# An antibody Fv against a plasmid stabilization protein

The binder covers a mostly helical face of a plasmid stabilization protein from an Acidobacteriota bacterium, where hydrophobic side chains lie among glutamates and arginines. The sequence shown may be one domain of that protein.

Target: MTRIAVRFHPEAEAEYLEALRWYRERSPMTAVRFEAEFSRSVEKIQQAPERWPRYLGDSRRFLLHQFPFEIVYQSSASLVLVLAVAHGHRRPGYWRGRV

Starting Fv: VH: QVQLQESGPGLVKPSETLSLTCTVSGGSGNFFLNHWGWIRQPPGKGLEWIGSIYSSGFTVYNPSLKSRVTISVDTSKNQFSLKMNSMTAADTAVYYCARLLLWHVSEDSGGVSITLDYWGQGTLVTVSS VL: QSALTQPPSVSGAPGQRVAISCTGSSANIGAGSDIHWYQQLPRTAPKLLIYGNNKRASGVPDRFSGSQSGTSASLVITGLQPEDEADYFCQSFDNSNIIIVFGTGTKVTVL

Structure prediction before any mutation:
């Protein structure tokens, strides 16, 4: 069983790294914890892309447990595309132009 | 499968700077998400962690080496590097690069566990005049 | 960096059971840190063997098992085979100081 490929929209990659920079400046260990939960979340999405709640358009979202972030993605038979790494206070659908 | 390969000089003069590069291949193409480490092993001796660099850019070093060590990453080349100043004969060792895999100790705790799930083959660095 | 303490060597005949201890302190193993184990065959890089105290990495035979209790962890090899002759290292992560700590290493000799 080959795992489905995961790719990030460049703006989603930037959002992830910006969140990490913000946490790192305040507490390096908090950034490490965010990295750990994020990686596990991507793995959960990769294992079962259709398991997580539908969201706007053809997207789905995965809510992080210990951090106020969500992973917005869309999937096909061969690819999971992460569209946003969104803080919970961002305007819903701000990422729709990335599709 | 992720593959790691160390490159750099095998011989360094005392007081000079060691510069090693680890080239990463075979991954999913998401190099920016990964975490990396350098480890060394003097001949016939144990493993010593040198330092780590996380996807955030955060670096942390072995306190005994911290004053002499810099680890950096070049995402565009899928590479990360080790720089160690003021080398002495005591620094002669096999140097390994490795990928760090981060885990939560439990779902609801803040505790993190780290494994080194992929290692390079290692490169011997000899410090000799 | 403080190391986790392991015996320098252990030995056994083929088919025997050997155990390797990994001793830390209340500040590391005793504080709930996971212990991982690596096998290093002669002239090769280390390879992950046991993770999360007791889970075998992919392809690792079930004669290898790990456990943790108090300030100590243990790797047990049952049914010792000639190919098990290697160096074995435990490893933990110190969440307070954000550092990786290796054990001192144990050479397993098959007689």
């Amino acid at each position: 069983m080959t795992r489905i490929a995961v790719r990030f929209h460049p703006e989603a990659e930037a959002e992830y790294l910006e969140a990490l920079r913000w946490y790192r400046e305040r507490s390096p260990m908090t950034a490490v914890r965010f990295e750990a939960e994020f990686s596990r979340s991507v793995e959960k999405i990769q294992q079962a892309p259709e398991r997580w709640p539908r969201y706007l358009g053809d997207s789905r979202r995965f809510l992080l447990h210990q951090f106020p972030f969500e992973i917005v993605y869309q999937s096909s038979a061969s690819l999971v595309l992460v569209l946003a790494v969104a803080h919970g206070h961002r305007r819903p659908g701000y990422w729709r132009g990335r599709v | 499968q992720v593959q790691l390969q160390e490159s750099g000089p095998g011989l360094v003069k005392p007081s000079e700077t060691l510069s090693l590069t680890c080239t990463v291949s075979g991954g999913s193409g998401n190099f920016f998400l990964n975490h990396w480490g350098w480890i060394r092993q003097p001949p016939g001796k144990g493993l010593e962690w040198i330092g780590s660099i996380y996807s955030s850019g955060f670096t942390v070093y072995n306190p005994s080496l911290k004053s002499r060590v810099t680890i950096s990453v070049d995402t565009s080349k899928n590479q990360f590097s080790l720089k160690m100043n003021s080398m002495t004969a005591a620094d002669t060792a096999v140097y390994y690069c490795a990928r760090l895999l981060l885990w939560h100790v439990s779902e609801d705790s803040g505790g993190v566990s780290i494994t080194l799930d992929y290692w390079g083959q290692g490169t011997l660095v000899t410090v000799s005049s | 960096q403080s190391a986790l303490t392991q015996p320098p060597s252990v030995s056994g005949a083929p088919g025997q059971r050997v155990a390797i201890s990994c001793t830390g302190s209340s500040a590391n193993i005793g504080a709930g840190s996971d212990i991982h184990w690596y096998q290093q065959l002669p002239r090769t890089a280390p390879k992950l063997l046991i993770y999360g105290n007791n889970k075998r990495a992919s392809g690792v035979p079930d004669r290898f098992s790990g456990s943790q209790s108090g300030t100590s962890a243990s790797l047990v090899i049952t049914g010792l085979q000639p190919e098990d002759e290697a160096d074995y290292f435990c490893q933990s992560f110190d969440n307070s100081n954000i550092i990786i700590v290796f054990g001192t290493g144990t050479k397993v000799t098959v007689l």

All structures and effects described here are computed, and none has been measured. Binder residues carry HC (heavy chain) or LC (light chain), and residues without a prefix belong to the target. Numbering runs sequentially along each chain and follows no antibody scheme.

At the start, CDR-H1 lies against the strand residues Val6 and Phe8 and the helical Glu13 and Tyr16. CDR-H2 meets Leu20, Arg24, Pro28 and Glu35. CDR-H3 runs along the helix bearing Val32, Ala36 and Glu37 and reaches the loop at His65 and Gln66, while CDR-L3 sits beside Pro28 and Met29.

Each mutant is built on the best design so far, called the template, and is compared with it.

## CDR-H3 along the helix

HC Val112→Phe changes a residue that rests against Met29, Val32 and Arg33. It is predicted to leave the Fv a far weaker binder. The mutant yields no reliable bound structure, so its contacts are unknown. A plausible reading is that the space that fits valine cannot take an aromatic ring.

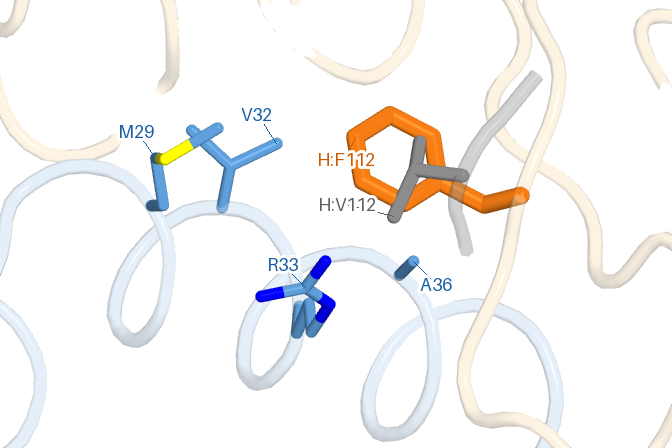
HC Val112→Phe near Met29, Val32, Arg33 and Ala36, with the old side chain in gray, the new one in orange and target residues in blue. Throughout, dashed lines are the polar contacts of just the one model drawn; the text goes by what most predictions agree on, which may be fewer bonds.

In HC Trp103→Tyr + HC His104→Asp, the tryptophan has no lasting target contact, while the histidine touches Ala36 and Glu37 and hydrogen-bonds to the Glu37 backbone. The pair may render the Fv more potent at binding in the model, and it becomes the template. HC Tyr103 only grazes Ala36, but HC Asp104 forms a salt bridge with Arg40. HC Phe32 also gains Leu17, and other CDR-H3 contacts shift. The charge pairing could explain the gain, although neither mutation is tested alone.

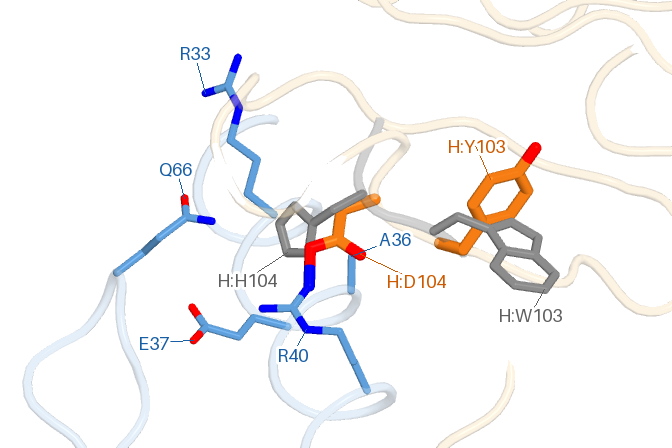
HC Trp103→Tyr + HC His104→Asp, shown with Ala36, Glu37, Arg40 and Gln66.

## CDR-H1 and the light-chain edge

HC Asn30→His + LC Phe93→Trp alters an asparagine that hydrogen-bonds to the Val6 backbone and touches Phe8, along with a phenylalanine that brushes Met29. Seemingly, this mutant's predicted affinity is far lower than the template's. No dependable pose emerges. Both replacements are larger, and either crowding or loss of the backbone hydrogen bond could be responsible.

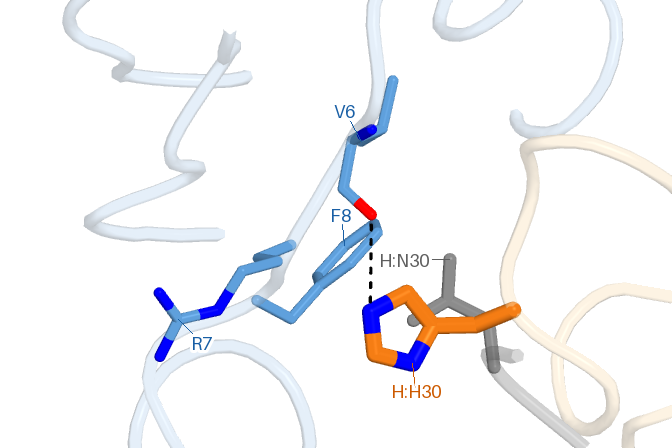
HC Asn30→His beside Val6, Arg7 and Phe8.

HC Asn30 and LC Phe93 therefore stay, and HC His35→Val next replaces a ring that lies against Glu35. The computed affinity probably rises above the template's, and the valine is carried forward. It hardly reaches Glu35, which HC Leu102 now contacts, and a few contacts elsewhere disappear. The contacts do not clearly explain the gain, though a smaller side chain may let the neighboring loops settle more comfortably.

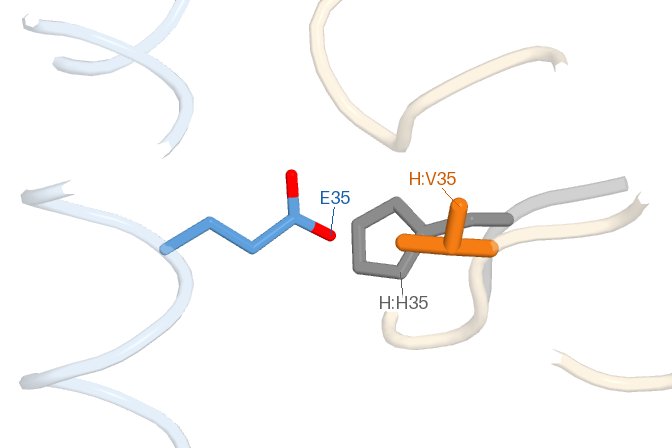
HC His35→Val next to the target's Glu35.

## The Arg24 and Arg40 flanks

In HC Phe58→Leu + HC Asp104→Pro, the phenylalanine lies on Arg24 and Pro28, and the aspartate, in this template, hydrogen-bonds to Gln66. Under these mutations the interface is predicted to become stronger, and both enter the template. HC Leu58 keeps the same partners, while HC Pro104 nestles against Ala36, Glu37 and Arg40. Proline may stiffen the loop and fit the helix surface, though the leucine could share the credit. Evidently HC 104 does not need a negative charge.

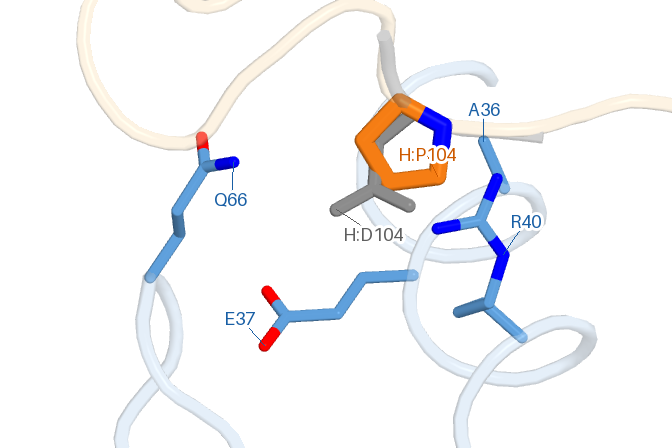
HC Asp104→Pro with Ala36, Glu37, Arg40 and Gln66.

HC Gly57→Glu + HC Thr115→Asn changes a glycine at the fringe of Arg24 and a threonine with no regular target contact. With both made, the Fv is expected to grip the target about as tightly as the template does, and neither is kept. HC Glu57 still only skims Arg24 and HC Asn115 finds no partner. Placing an acid near an arginine does not by itself produce a salt bridge.

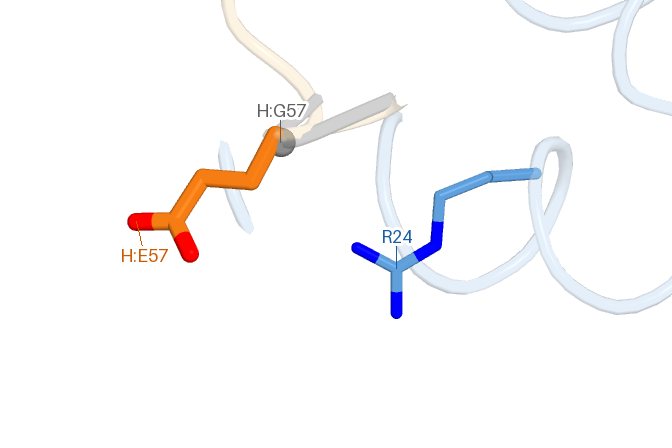
HC Gly57→Glu near Arg24.

HC Leu58→Phe + HC Tyr103→Leu restores the original ring over Arg24 and Pro28 and removes a tyrosine that by now leans on Arg40. This leaves the Fv a weaker binder in the prediction. HC Phe58 has the same partners as the leucine, but HC Leu103 has no stable contact, and HC Pro104 loses Ala36 and Glu37. That suggests HC 103 helps seat this stretch of the loop, although the reversion may also contribute.

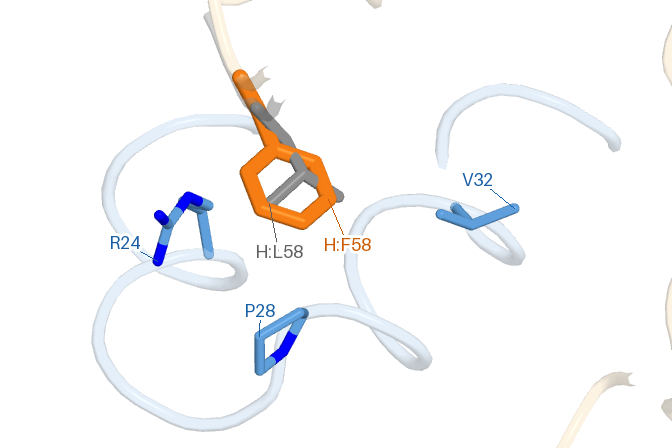
HC Leu58→Phe with Arg24, Pro28 and Val32.

## Around Met29 and Glu35

In HC Ile114→Leu + LC Asn95→Leu, the isoleucine makes no consistent target contact and the asparagine touches Met29. The pair may render the Fv about equally potent in the model, so the template stands. HC Leu114 stays out of the interface, while LC Leu95 spreads across Met29, Val32 and Arg33. Other residues gain Val32, but HC Val112 loses Met29 and Val32, and LC Phe93 loses Met29. The hydrophobic contact appears to be redistributed with no net benefit.

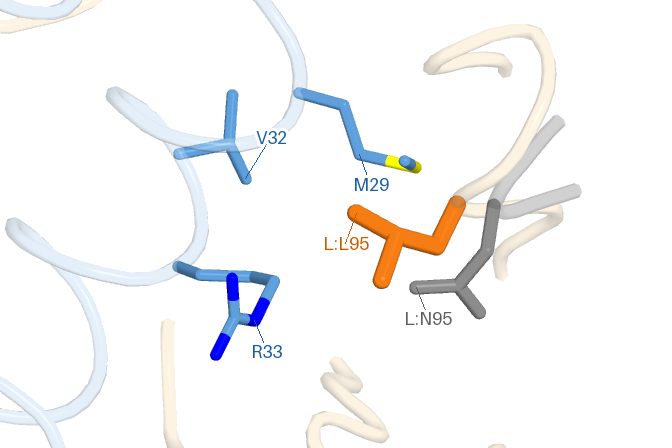
LC Asn95→Leu with Met29, Val32 and Arg33.

HC Leu102→Arg + LC Asn95→Thr replaces a leucine lying on Glu35 and Ala36, together with the same asparagine at Met29. The mutant's computed affinity appears lower than the template's, and it is set aside. HC Arg102 forms a salt bridge with Glu35 and still touches Ala36, while LC Thr95 keeps Met29. Stripping water from a charged group in the middle of the interface may cost more than the bridge returns, but the threonine's effect is not separated.

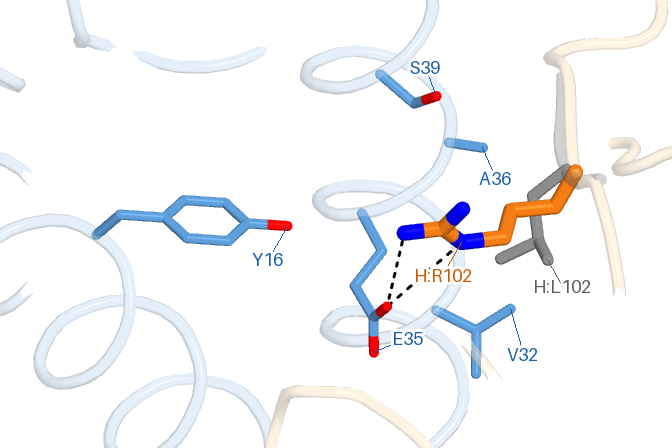
HC Leu102→Arg among Tyr16, Val32, Glu35, Ala36 and Ser39.

In HC Ser55→Tyr + LC Phe93→Thr, the serine hydrogen-bonds to Glu35 through both side chain and backbone, and the phenylalanine contacts Met29. Predicted affinity probably sinks below the template's. HC Tyr55 hydrogen-bonds to Glu13 and covers Tyr16, Leu17 and Leu20, but only its backbone still bonds to Glu35. LC Thr93 falls out of contact, LC Asn95 loses Met29, and HC Phe32 loses Leu17. The tyrosine's new contacts apparently fail to repay the losses at Glu35 and Met29.

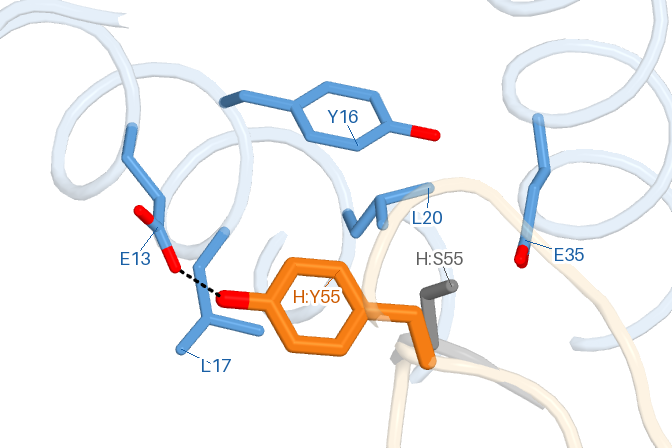
HC Ser55→Tyr with Glu13, Tyr16, Leu17, Leu20 and Glu35.

## From the Gln66 loop to the Tyr16 helix

HC Gly110→Phe adds a ring to a residue whose backbone hydrogen-bonds to Arg33. Under this mutation the modelled interface becomes neither stronger nor weaker, and the glycine is retained. HC Phe110 lies against Arg33 and Gln66, but the hydrogen bond is gone, which looks like an even trade.

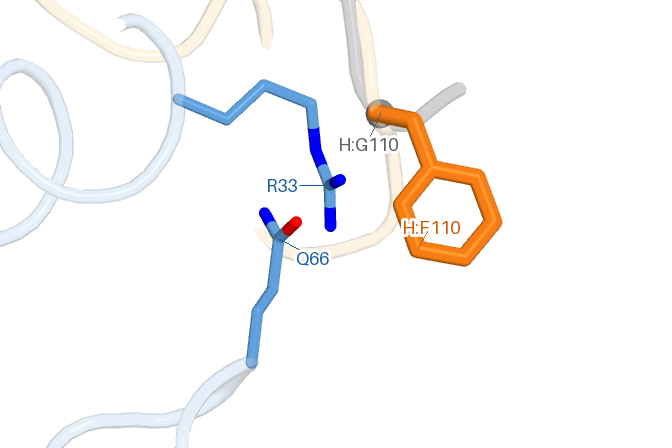
HC Gly110→Phe with Arg33 and Gln66.

HC Phe32→Tyr + HC Ser56→Gln changes a ring seated among Phe8, Glu13, Tyr16 and Leu17, and a serine that touches Leu20 and Arg24. Once these are made, the Fv is expected to grip more loosely than the template. HC Tyr32 hydrogen-bonds to Glu13 and keeps Leu17 but leaves Phe8 and Tyr16. HC Gln56 reaches Leu17, Leu20 and Arg21 and preserves the backbone bond to Arg24. The hydroxyl may draw the ring away from its aromatic neighbors, though the longer glutamine could also fit poorly.

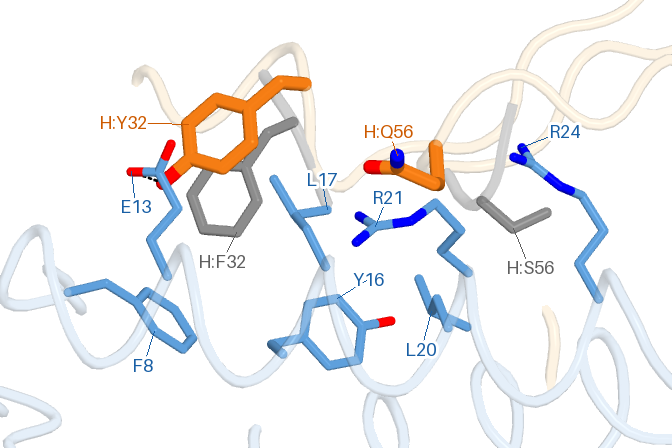
HC Phe32→Tyr + HC Ser56→Gln with Phe8, Glu13, Tyr16, Leu17, Leu20, Arg21 and Arg24.

## The CDR-H3 and CDR-H2 contacts

In HC Tyr103→Arg + HC Pro104→Val, both old residues touch Arg40, and the proline also meets Ala36 and Glu37. The pair is predicted to leave an about equally good binder and is not adopted. HC Arg103 stays against Arg40 and forms a salt bridge with Glu43, while HC Val104 keeps Ala36 and Glu37. Repulsion between the two arginines may offset the new bridge.

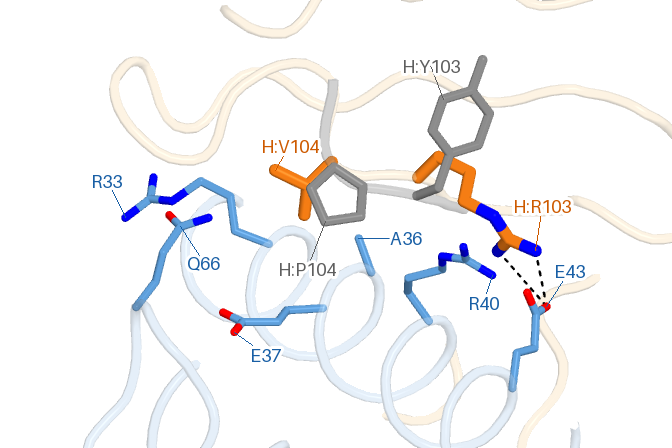
HC Tyr103→Arg + HC Pro104→Val with Ala36, Glu37, Arg40 and Glu43.

HC Ser56→Phe + HC Val112→Gln replaces the serine at Leu20 and Arg24 and the valine that now spans Met29, Val32, Arg33 and Ala36. In the model, this may render the Fv far less potent at binding. HC Phe56 adds Ala31 and Glu35 to its partners, but HC Gln112 gives up Met29 and Val32, and LC Phe93 also loses Met29. A polar amide probably suits this hydrophobic patch poorly, and bulk at HC 56 may add strain.

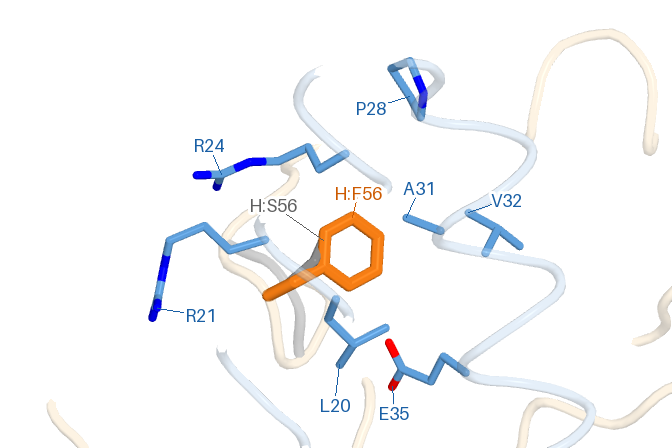
HC Ser56→Phe with Leu20, Arg24, Ala31 and Glu35.

HC Tyr54→Ile + HC Glu107→Arg changes a tyrosine resting on Val32 and a glutamate that just reaches His65. Seemingly, the predicted affinity is far lower than the template's, and the mutant is dropped. HC Ile54 contacts Leu20 instead of Val32, and HC Arg107 has no settled partner. Neighboring CDR-H2 residues shift, and HC Ser55 loses its hydrogen bonds to Glu35. The tyrosine may hold this loop in register, although the charge reversal cannot be excluded as a cause.

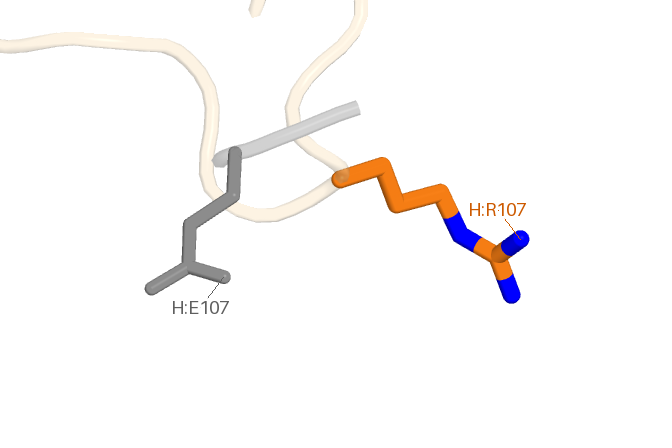
HC Glu107→Arg, with the old binder laid onto the new pose and no target residue close enough to be drawn.

## The resulting interface

The best design carries HC His35→Val + HC Phe58→Leu + HC Trp103→Tyr + HC His104→Pro. It is predicted to bind far better than the starting Fv, with a confidently modelled interface.

Final Fv: VH: QVQLQESGPGLVKPSETLSLTCTVSGGSGNFFLNVWGWIRQPPGKGLEWIGSIYSSGLTVYNPSLKSRVTISVDTSKNQFSLKMNSMTAADTAVYYCARLLLYPVSEDSGGVSITLDYWGQGTLVTVSS VL: QSALTQPPSVSGAPGQRVAISCTGSSANIGAGSDIHWYQQLPRTAPKLLIYGNNKRASGVPDRFSGSQSGTSASLVITGLQPEDEADYFCQSFDNSNIIIVFGTGTKVTVL

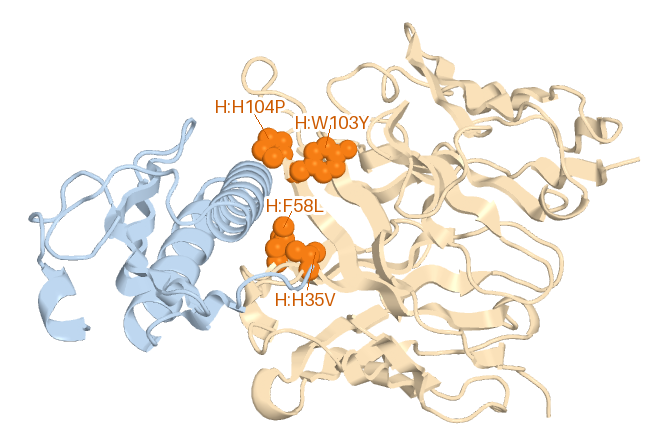
The whole final complex, with the target in pale blue, the binder in pale orange and side chains that differ from the start as orange spheres.

## What the target wants

The predictions favor compact, mostly nonpolar side chains along the helix from Met29 to Arg40. Valine at HC 112 covers Met29 and Val32, with LC Phe93, LC Asn95 and LC Ile98 also meeting Met29. Leucine at HC 102 and proline at HC 104 lie over Ala36, and HC Tyr103 reaches Arg40. Valine is preferred to histidine at HC 35.

In CDR-H2, the favored arrangement has HC Tyr54 on Val32, HC Ser55 hydrogen-bonded to Glu35, a small residue at HC 56 and leucine at HC 58 over Arg24 and Pro28. In CDR-H1, HC Phe32 and HC Leu33 supply hydrophobic contact to Phe8 and Tyr16, while HC Asn30 bonds to the Val6 backbone. Most of these preferences come from paired mutations or retained contacts, so they are less certain than those at HC 35 and HC 112.

The models argue against an aromatic ring at HC 112 and, more tentatively, against a polar residue there, larger residues at HC 55 and HC 56, or arginine at HC 102. The substitutions tried at HC 57, HC 110, HC 114 and HC 115 bring no predicted gain. An extra salt bridge or a broader contact is not enough on this surface, particularly when it displaces an interaction already in place.